Client: What surface does the antibody Fv cover?

Consultant: A patch of helices, strands and a lysine-rich loop on an HTH hxlR-type domain-containing protein from unclassified Candidatus Micrarchaeota. All structures and binding effects here are computed, so they may be mistaken.

Client: The target sequence: MLGNNKWRLLQEISRLYVPDILEALQNKPMRFTDLKKICKSQKTLTQRLHSLEDCGMVTTEVHKEKKQKVTVLYTLTQKGKSAIEIAQNVTKLS

The starting binder: VH: QVQLQETGGGLVQPGGSMKISCVTSGFSFKRYAMSWVRQSPGKGLEWVAEIYTKKLGRTTYYAPSVKGRFTVSRDDSQNMVYLQMNNLRAEDTGIYYCAQLDIDLRYLGYWGQGTTVTVSS VL: DIVLTQTPLTLPVSPGQRATISCRASQSLLHNDEDHLNWYQQKPGQPPKLLVHAASELQSGVPARFSGSGSGTDFTLTIHPVEPEDFATYYCQQQYKEPGTFGGGTKLEIK

In silico complex, binder last:
């Protein structure tokens, strides 16, 4: 959950690994294990994804494969797409 | 600290019914799938049932040996998971554990202490 | 269902020695470059405790003397050196597809 700080969303976007995670999700929905290539710490990756879900930038979808394999994919919401576009524009200022 | 505690086990006659419960604390229960695993001397550890999160449709899965007889459910407001067991058989005897299933990393993380179900005439 | 075969059923070993426990799956557990094979330790009167996931990833707080290896269908849990608190039963478990299944267990005993 976001706190009372008006800068909370900006703080979340700038956390280590978050811009790279959002950029990866810009390209396609990804599994947790795909995102581990960006953030190798499973505990940190979980914390980042939970925070991004809580602030509405990322959501999950279920893909049920045959023979009872269940795959969870992380995807950007419209808010998430806007957030990474803003962050990418910021990098152009340097 | 993470805690899981099963309750509701005991003695029941073949053909009878029983509901066991698992209360949890110390983790964000609504974010995790939950599994029931049983253990008997003759069969070791056997996965029984699992239930996914509300966000993932509360999808349930059952072992073939219990399908149609057992029903798993959850109450996210009370941090509880349940197993309704109907038409019990002697082979259902065992210690029943609830466990936290991490569907992203695909393992059973935290386990309860277990509750014993005995199906005997 | 995926069958997991553990060997040996009983493994006598002295403290300080190496213990090697095998788990063979009836089909490959590899999905997206990760093997969905886990190892649990169970001491008498206690629930199982996760030691290793994804074949080789040690759970937080598990001593470095435990290691998992293997891929596809053949997996190994190694304990070196064995300590007195390690005498327990060890189970492999697949979470490749529902329902997850367990191996039959390997009891590590003092020699």

Consultant: Numbering is sequential along each chain. Binder residues carry VH or VL; unmarked residues are the target's.

Client: The first candidate has VH R31Y, I103W and L105E. VH Arg31 touches His50 and forms salt bridges with Glu53 and Asp54, VH Ile103 meets Val72, and VH Leu105 meets Phe32 and Gln42. Does this enhance binding?

Consultant: No, predicted binding falls, and no reliable pose emerges. Burying a charge beside Phe32 could be costly, but the replacements aren't separable.

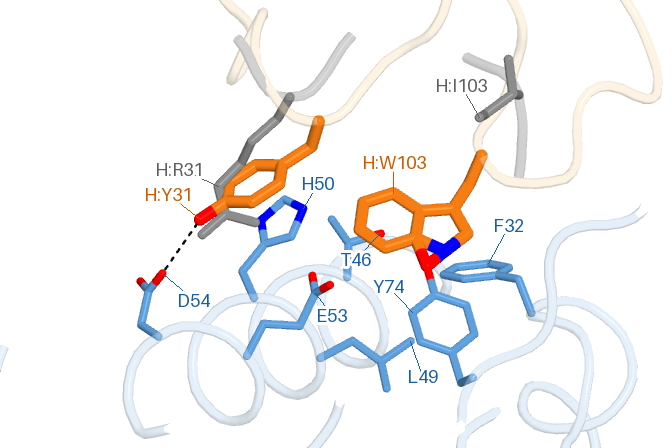
VH R31Y and I103W near Phe32, His50 and Glu53, with old side chains gray, new ones orange and target residues blue. Each close-up shows one of several predicted models, with close polar atoms joined by dashes; the text goes by what most predictions agree on, which may be fewer bonds.

Client: Tell me plainly whether VH R31L, L56D and D104Y help or harm. VH Leu56 touches Val62; VH Asp104 touches Phe32 and hydrogen-bonds to Tyr74.

Consultant: They harm predicted binding. The pose is again uncertain, leaving the cause unclear.

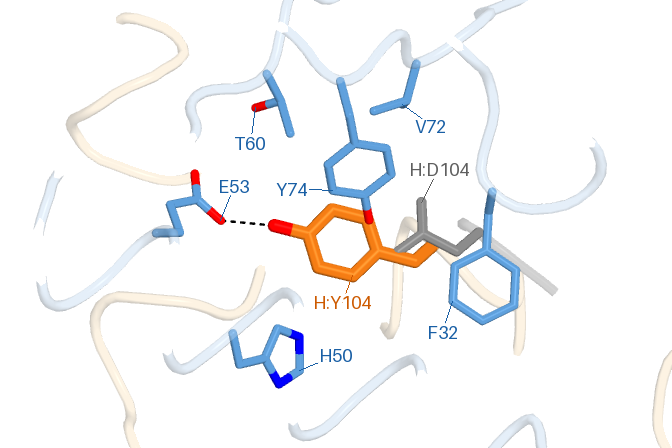
VH D104Y near Phe32, Val72 and Tyr74.

Client: VL Glu57, in CDR-L2, has no stable contact. Is binding worse or better with E57S?

Consultant: Neither; the prediction is about unchanged. Serine finds no partner either.

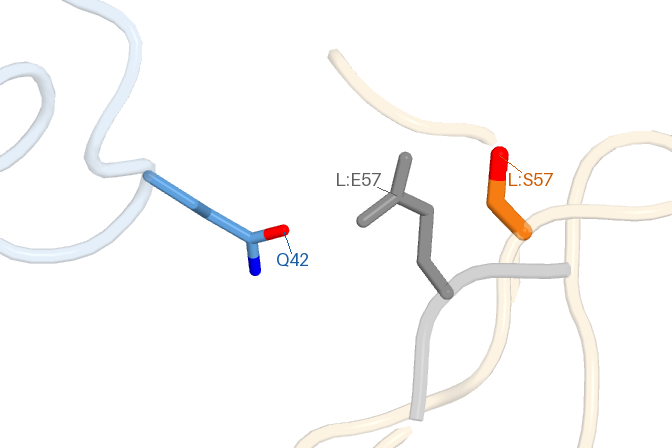
VL E57S with Gln42.

Client: VH R31Q alone removes those CDR-H1 salt bridges. Is it predicted to bind more strongly?

Consultant: No, more weakly, without a dependable pose. Glutamine perhaps offers neither the charge nor a broad packing face for that helix.

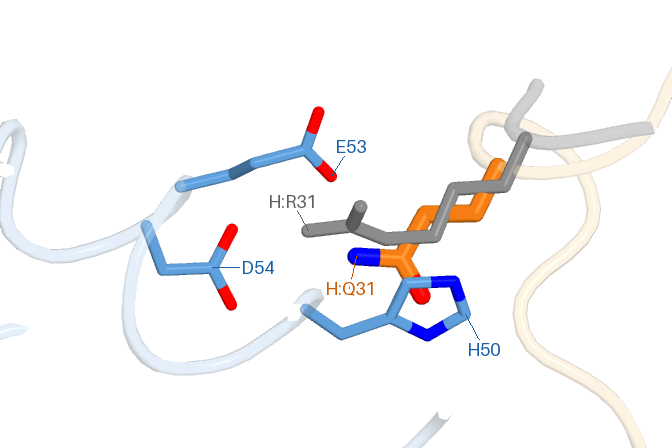
VH R31Q beside His50, Glu53 and Asp54.

Client: True or false: VH D104S, replacing the CDR-H3 aspartate against Phe32 and Tyr74, would cost binding.

Consultant: False; the predicted gain is large, making this the running best. Serine only grazes Phe32, Val72 and Tyr74. VH Glu50 gains a salt bridge with Lys69 and VH Tyr61 meets Lys64, while CDR-L3 contacts rearrange. A small neutral residue probably suits this aromatic patch because it needn't shed the water surrounding a charge.

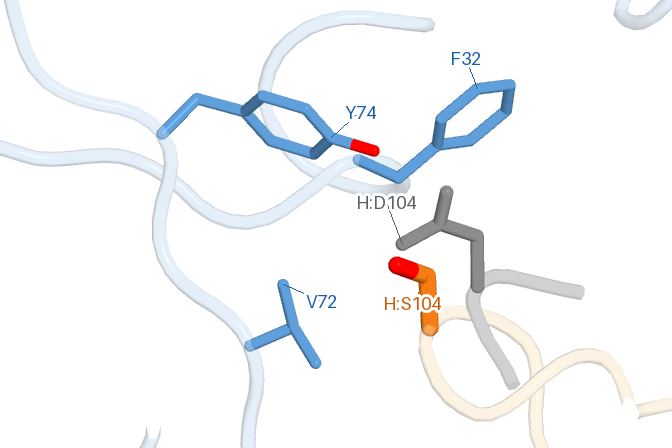
VH D104S beside Phe32, Val72 and Tyr74.

Client: VL Glu98 in CDR-L3 now pairs with Lys64, touches Lys69 and bonds backbone-to-backbone with Lys67. Is E98Y a gain, loss or neutral?

Consultant: A large predicted loss. Tyrosine lies against Gln68 and Val70 instead, and VH Glu50 loses Lys69. In this setting, removing the acid seems to unsettle the lysine loop.

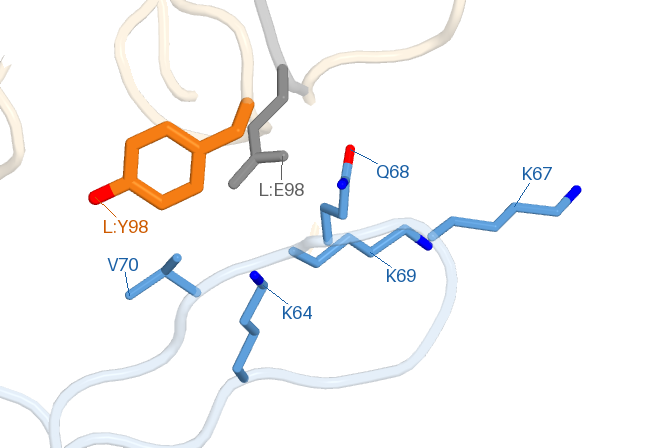
VL E98Y near Lys64, Gln68 and Val70.

Client: Do VL H31V, Y96D and K97F enhance binding? All three old residues contact Gln68; VL Tyr96 also binds Lys69's backbone, and VL Lys97 touches Lys67.

Consultant: No, predicted binding is essentially unaltered, so they aren't kept. All three new residues touch Lys69, the aspartate through a salt bridge, while VH Glu50 switches to Lys64. The exchanges may cancel.

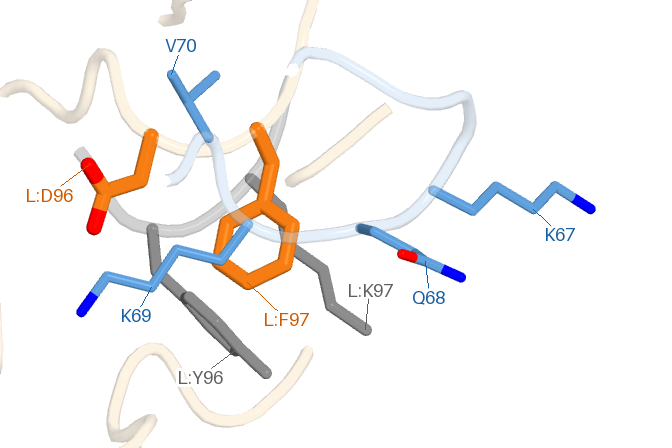
VL Y96D and K97F beside Gln68, Lys69 and Val70.

Client: Do VH R31F with VL H31R and Q95E help or harm? VH Arg31 still holds Glu53 and Asp54, VL His31 hydrogen-bonds to Gln68, and VL Gln95 grazes Lys69.

Consultant: They help in the prediction, giving a new running best. The phenylalanine covers His50, Glu53 and Asp54, while VH Lys30 takes over the Asp54 salt bridge, so arginine is replaceable there. VL Arg31 hydrogen-bonds to Gln68, Thr71 and Lys69's backbone; VL Glu95 remains marginal. VH Ser104 bonds to Tyr74, though VH Arg106 loses its hydrogen bonds. Broader packing and arginine's reach may both contribute.

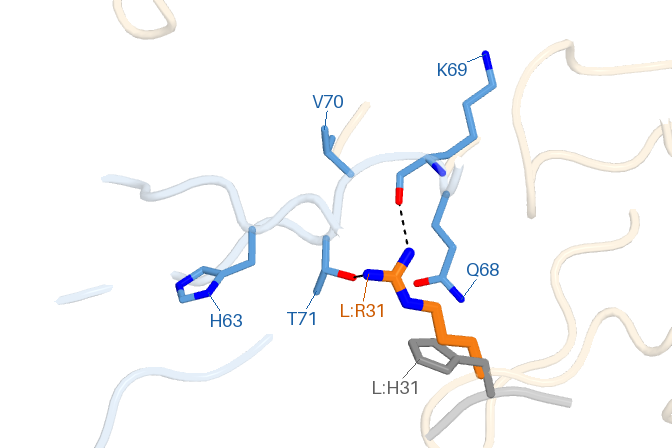
VL H31R near Gln68, Lys69 and Thr71.

Client: Is binding worse or better with VH L105G, where leucine rests on Phe32 and Gln42?

Consultant: Predicted to be far worse, with no trustworthy pose. Glycine removes the hydrophobic contact and may loosen CDR-H3.

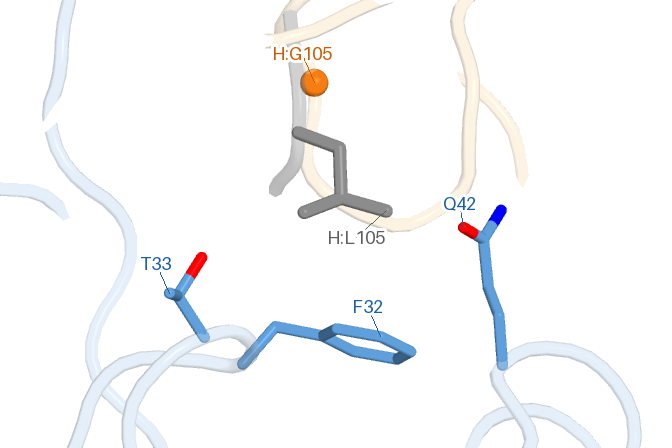
VH L105G overlaid on the earlier pose, near Phe32 and Gln42.

Client: Are VH Y52R and L56F with VL Y96R predicted to bind more strongly? VH Tyr52 touches Val70, VH Leu56 touches Val62, and VL Tyr96 bonds to Gln68 and Lys69's backbone.

Consultant: No, far more weakly, and the model cannot place the binder reliably. Added arginines near the lysine loop might repel it.

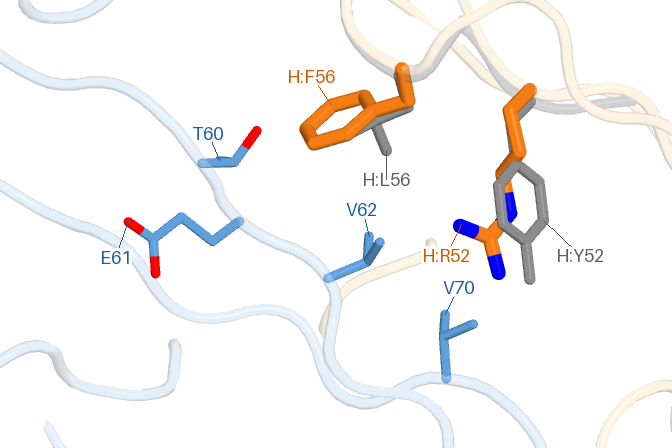
VH Y52R and L56F overlaid on the earlier pose, near Val62 and Val70.

Client: True or false: VL E34W, Y96E and E98Q would cost binding. VL Glu34 holds the target's Arg31 and Thr33, VL Tyr96 holds Gln68 and Lys69, and VL Glu98 pairs with Lys64.

Consultant: True, predicted binding drops. Tryptophan merely touches Thr33, glutamine hydrogen-bonds to Lys64, and VL Glu96 pairs with Lys69 as VH Glu50 lets go. The new salt bridge apparently doesn't repay those lost.

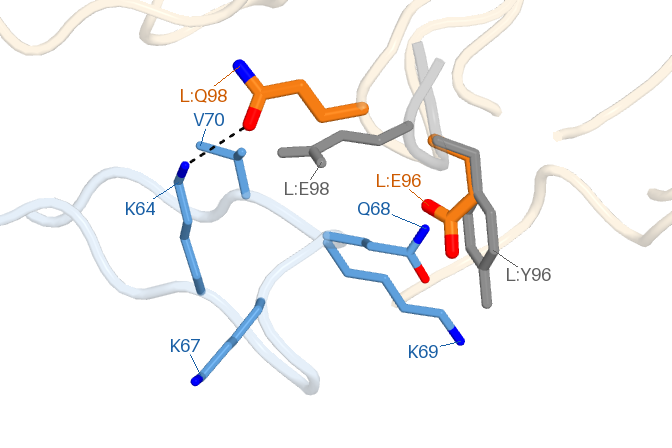
VL Y96E and E98Q near Lys64, Gln68 and Lys69.

Client: Label VH R106L with VL K97E and E98Y as gain, loss or neutral. VH Arg106 sits against Lys69, VL Lys97 against Lys67, and VL Glu98 still pairs with Lys64.

Consultant: A predicted gain, and the new running best. Leucine packs against Lys69, VL Glu97 pairs with Lys67, and VL Glu95 now pairs with Lys69. The tyrosine lies along Lys64 and Lys69, keeping the Lys67 backbone bond. Relieving like-charge repulsion is a plausible reason. E98Y alone fared badly earlier; neighboring acids may now compensate.

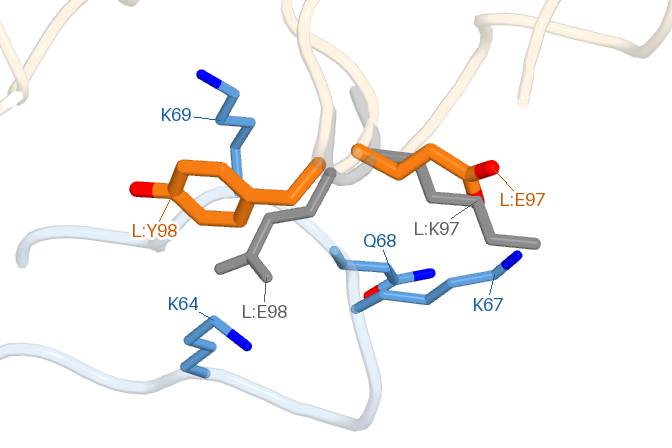
VL K97E and E98Y near Lys64, Lys67 and Lys69.

Client: Do VH E50Y and L105R with VL Y98F enhance binding? The old residues pair with Lys69, touch Phe32 and Gln42, and line Lys64 and Lys69, respectively.

Consultant: No, predicted binding falls sharply. VH Tyr50 has no stable contact, and VL Phe98 shifts to Gln68. The arginine keeps Phe32 and hydrogen-bonds to Gln42 and Thr46, but that may not offset losing an acid at Lys69.

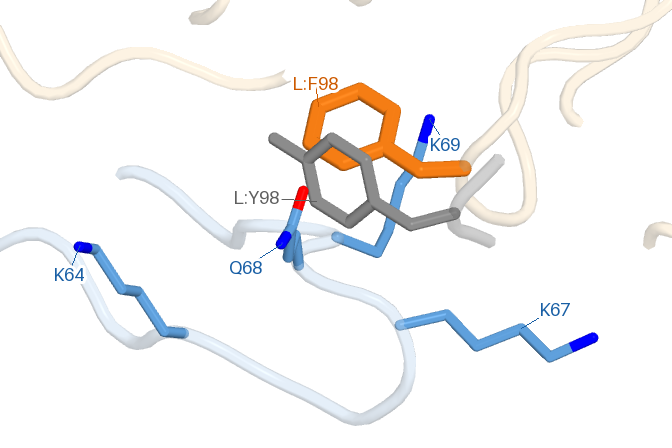
VL Y98F near Lys67, Gln68 and Lys69.

Client: Plainly, do VL N32H, Y96F and Y98R help or harm? VL Asn32 makes a backbone bond with the target's Arg31, VL Tyr96 hydrogen-bonds to Gln68, and VL Tyr98 lines the lysines.

Consultant: They harm predicted binding. Backbone bonds survive, but phenylalanine only packs on Gln68, and arginine puts positive charge beside Lys69, a likely penalty.

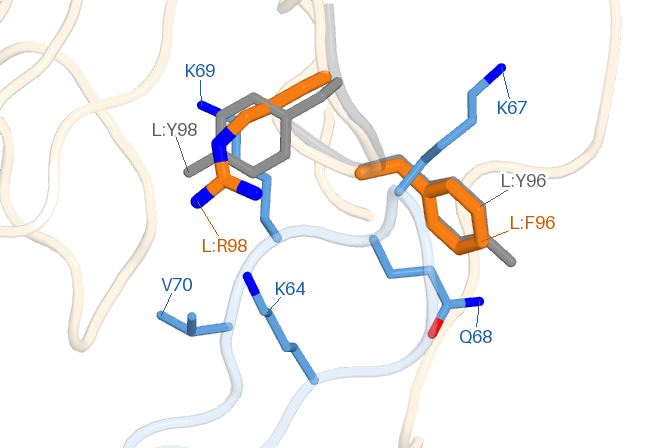
VL Y96F and Y98R near Gln68 and Lys69.

Client: Is binding worse or better with VH Y52F plus VL N32H and Y96N? The old residues contact Val70, the target's Arg31, and Gln68 and Lys69, respectively.

Consultant: Neither; it is predicted to be similar, so the running best stays. Phenylalanine still covers Val70 and both backbone bonds persist, suggesting that the tyrosine hydroxyls are dispensable.

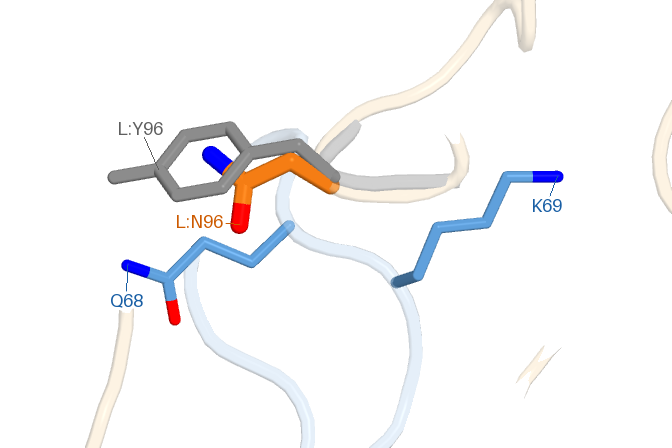
VL Y96N beside Gln68 and Lys69.

Client: Are VL E34Q, E57D and E95S predicted to bind more strongly? These glutamates now pair with the target's Arg31, Lys36 and Lys69, respectively.

Consultant: No, far more weakly. Glutamine only touches Thr33, the shorter aspartate scarcely reaches Lys36, and serine loses contact. VH Glu50 also releases Lys69. Losing these salt bridges together probably explains it.

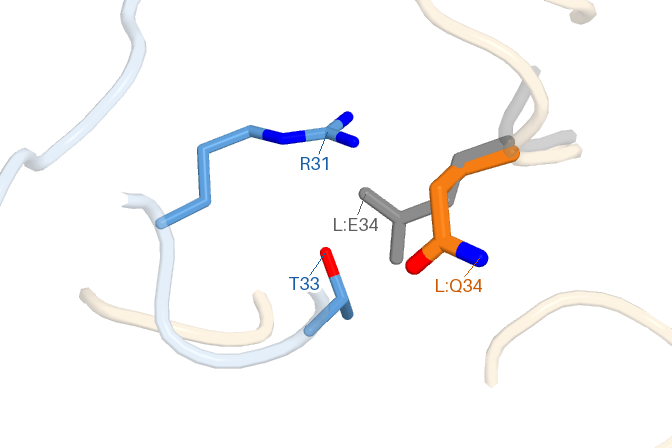
VL E34Q near the target's Arg31 and Thr33.

Client: Which design is best overall?

Consultant: The one carrying VH R31F, D104S and R106L with VL H31R, Q95E, K97E and E98Y. It is predicted to bind far better than the start, with a confidently modelled interface.

Its sequence: VH: QVQLQETGGGLVQPGGSMKISCVTSGFSFKFYAMSWVRQSPGKGLEWVAEIYTKKLGRTTYYAPSVKGRFTVSRDDSQNMVYLQMNNLRAEDTGIYYCAQLDISLLYLGYWGQGTTVTVSS VL: DIVLTQTPLTLPVSPGQRATISCRASQSLLRNDEDHLNWYQQKPGQPPKLLVHAASELQSGVPARFSGSGSGTDFTLTIHPVEPEDFATYYCQQEYEYPGTFGGGTKLEIK

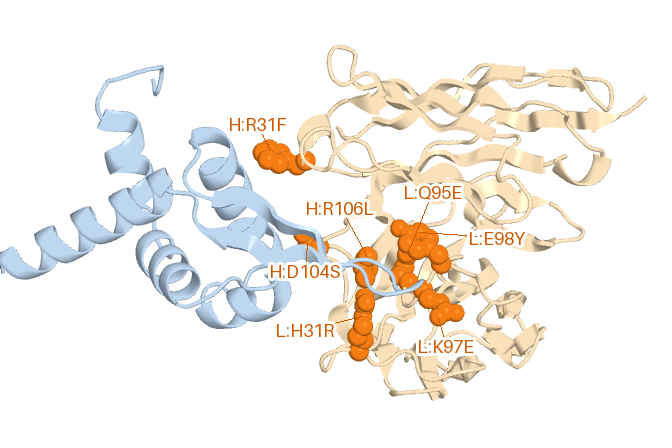
The final complex, with the target pale blue, the binder pale orange and changed side chains as orange spheres.

Client: What does this target want from a binder?

Consultant: The predictions favor acids facing its basic residues: VH Glu50 and VL Glu95 at Lys69, VL Glu97 at Lys67, VL Glu34 at the target's Arg31, and VL Glu57 at Lys36. They favor a small neutral residue at VH 104 beside Tyr74, leucine at VH 105 against Phe32, and hydrophobic cover for Val62, Val70 and Val72. The best design also sets VH Phe31 against His50, VH Lys30 against Asp54, and VL Arg31 along the loop's hydrogen-bonding groups.

They disfavor stripping VH 105 of its side chain, removing acids without compensation, and placing positive charge near Lys69 from the CDR3 loops. Most replacements came in groups, so the single-residue evidence is clearest at VH 104 and 105.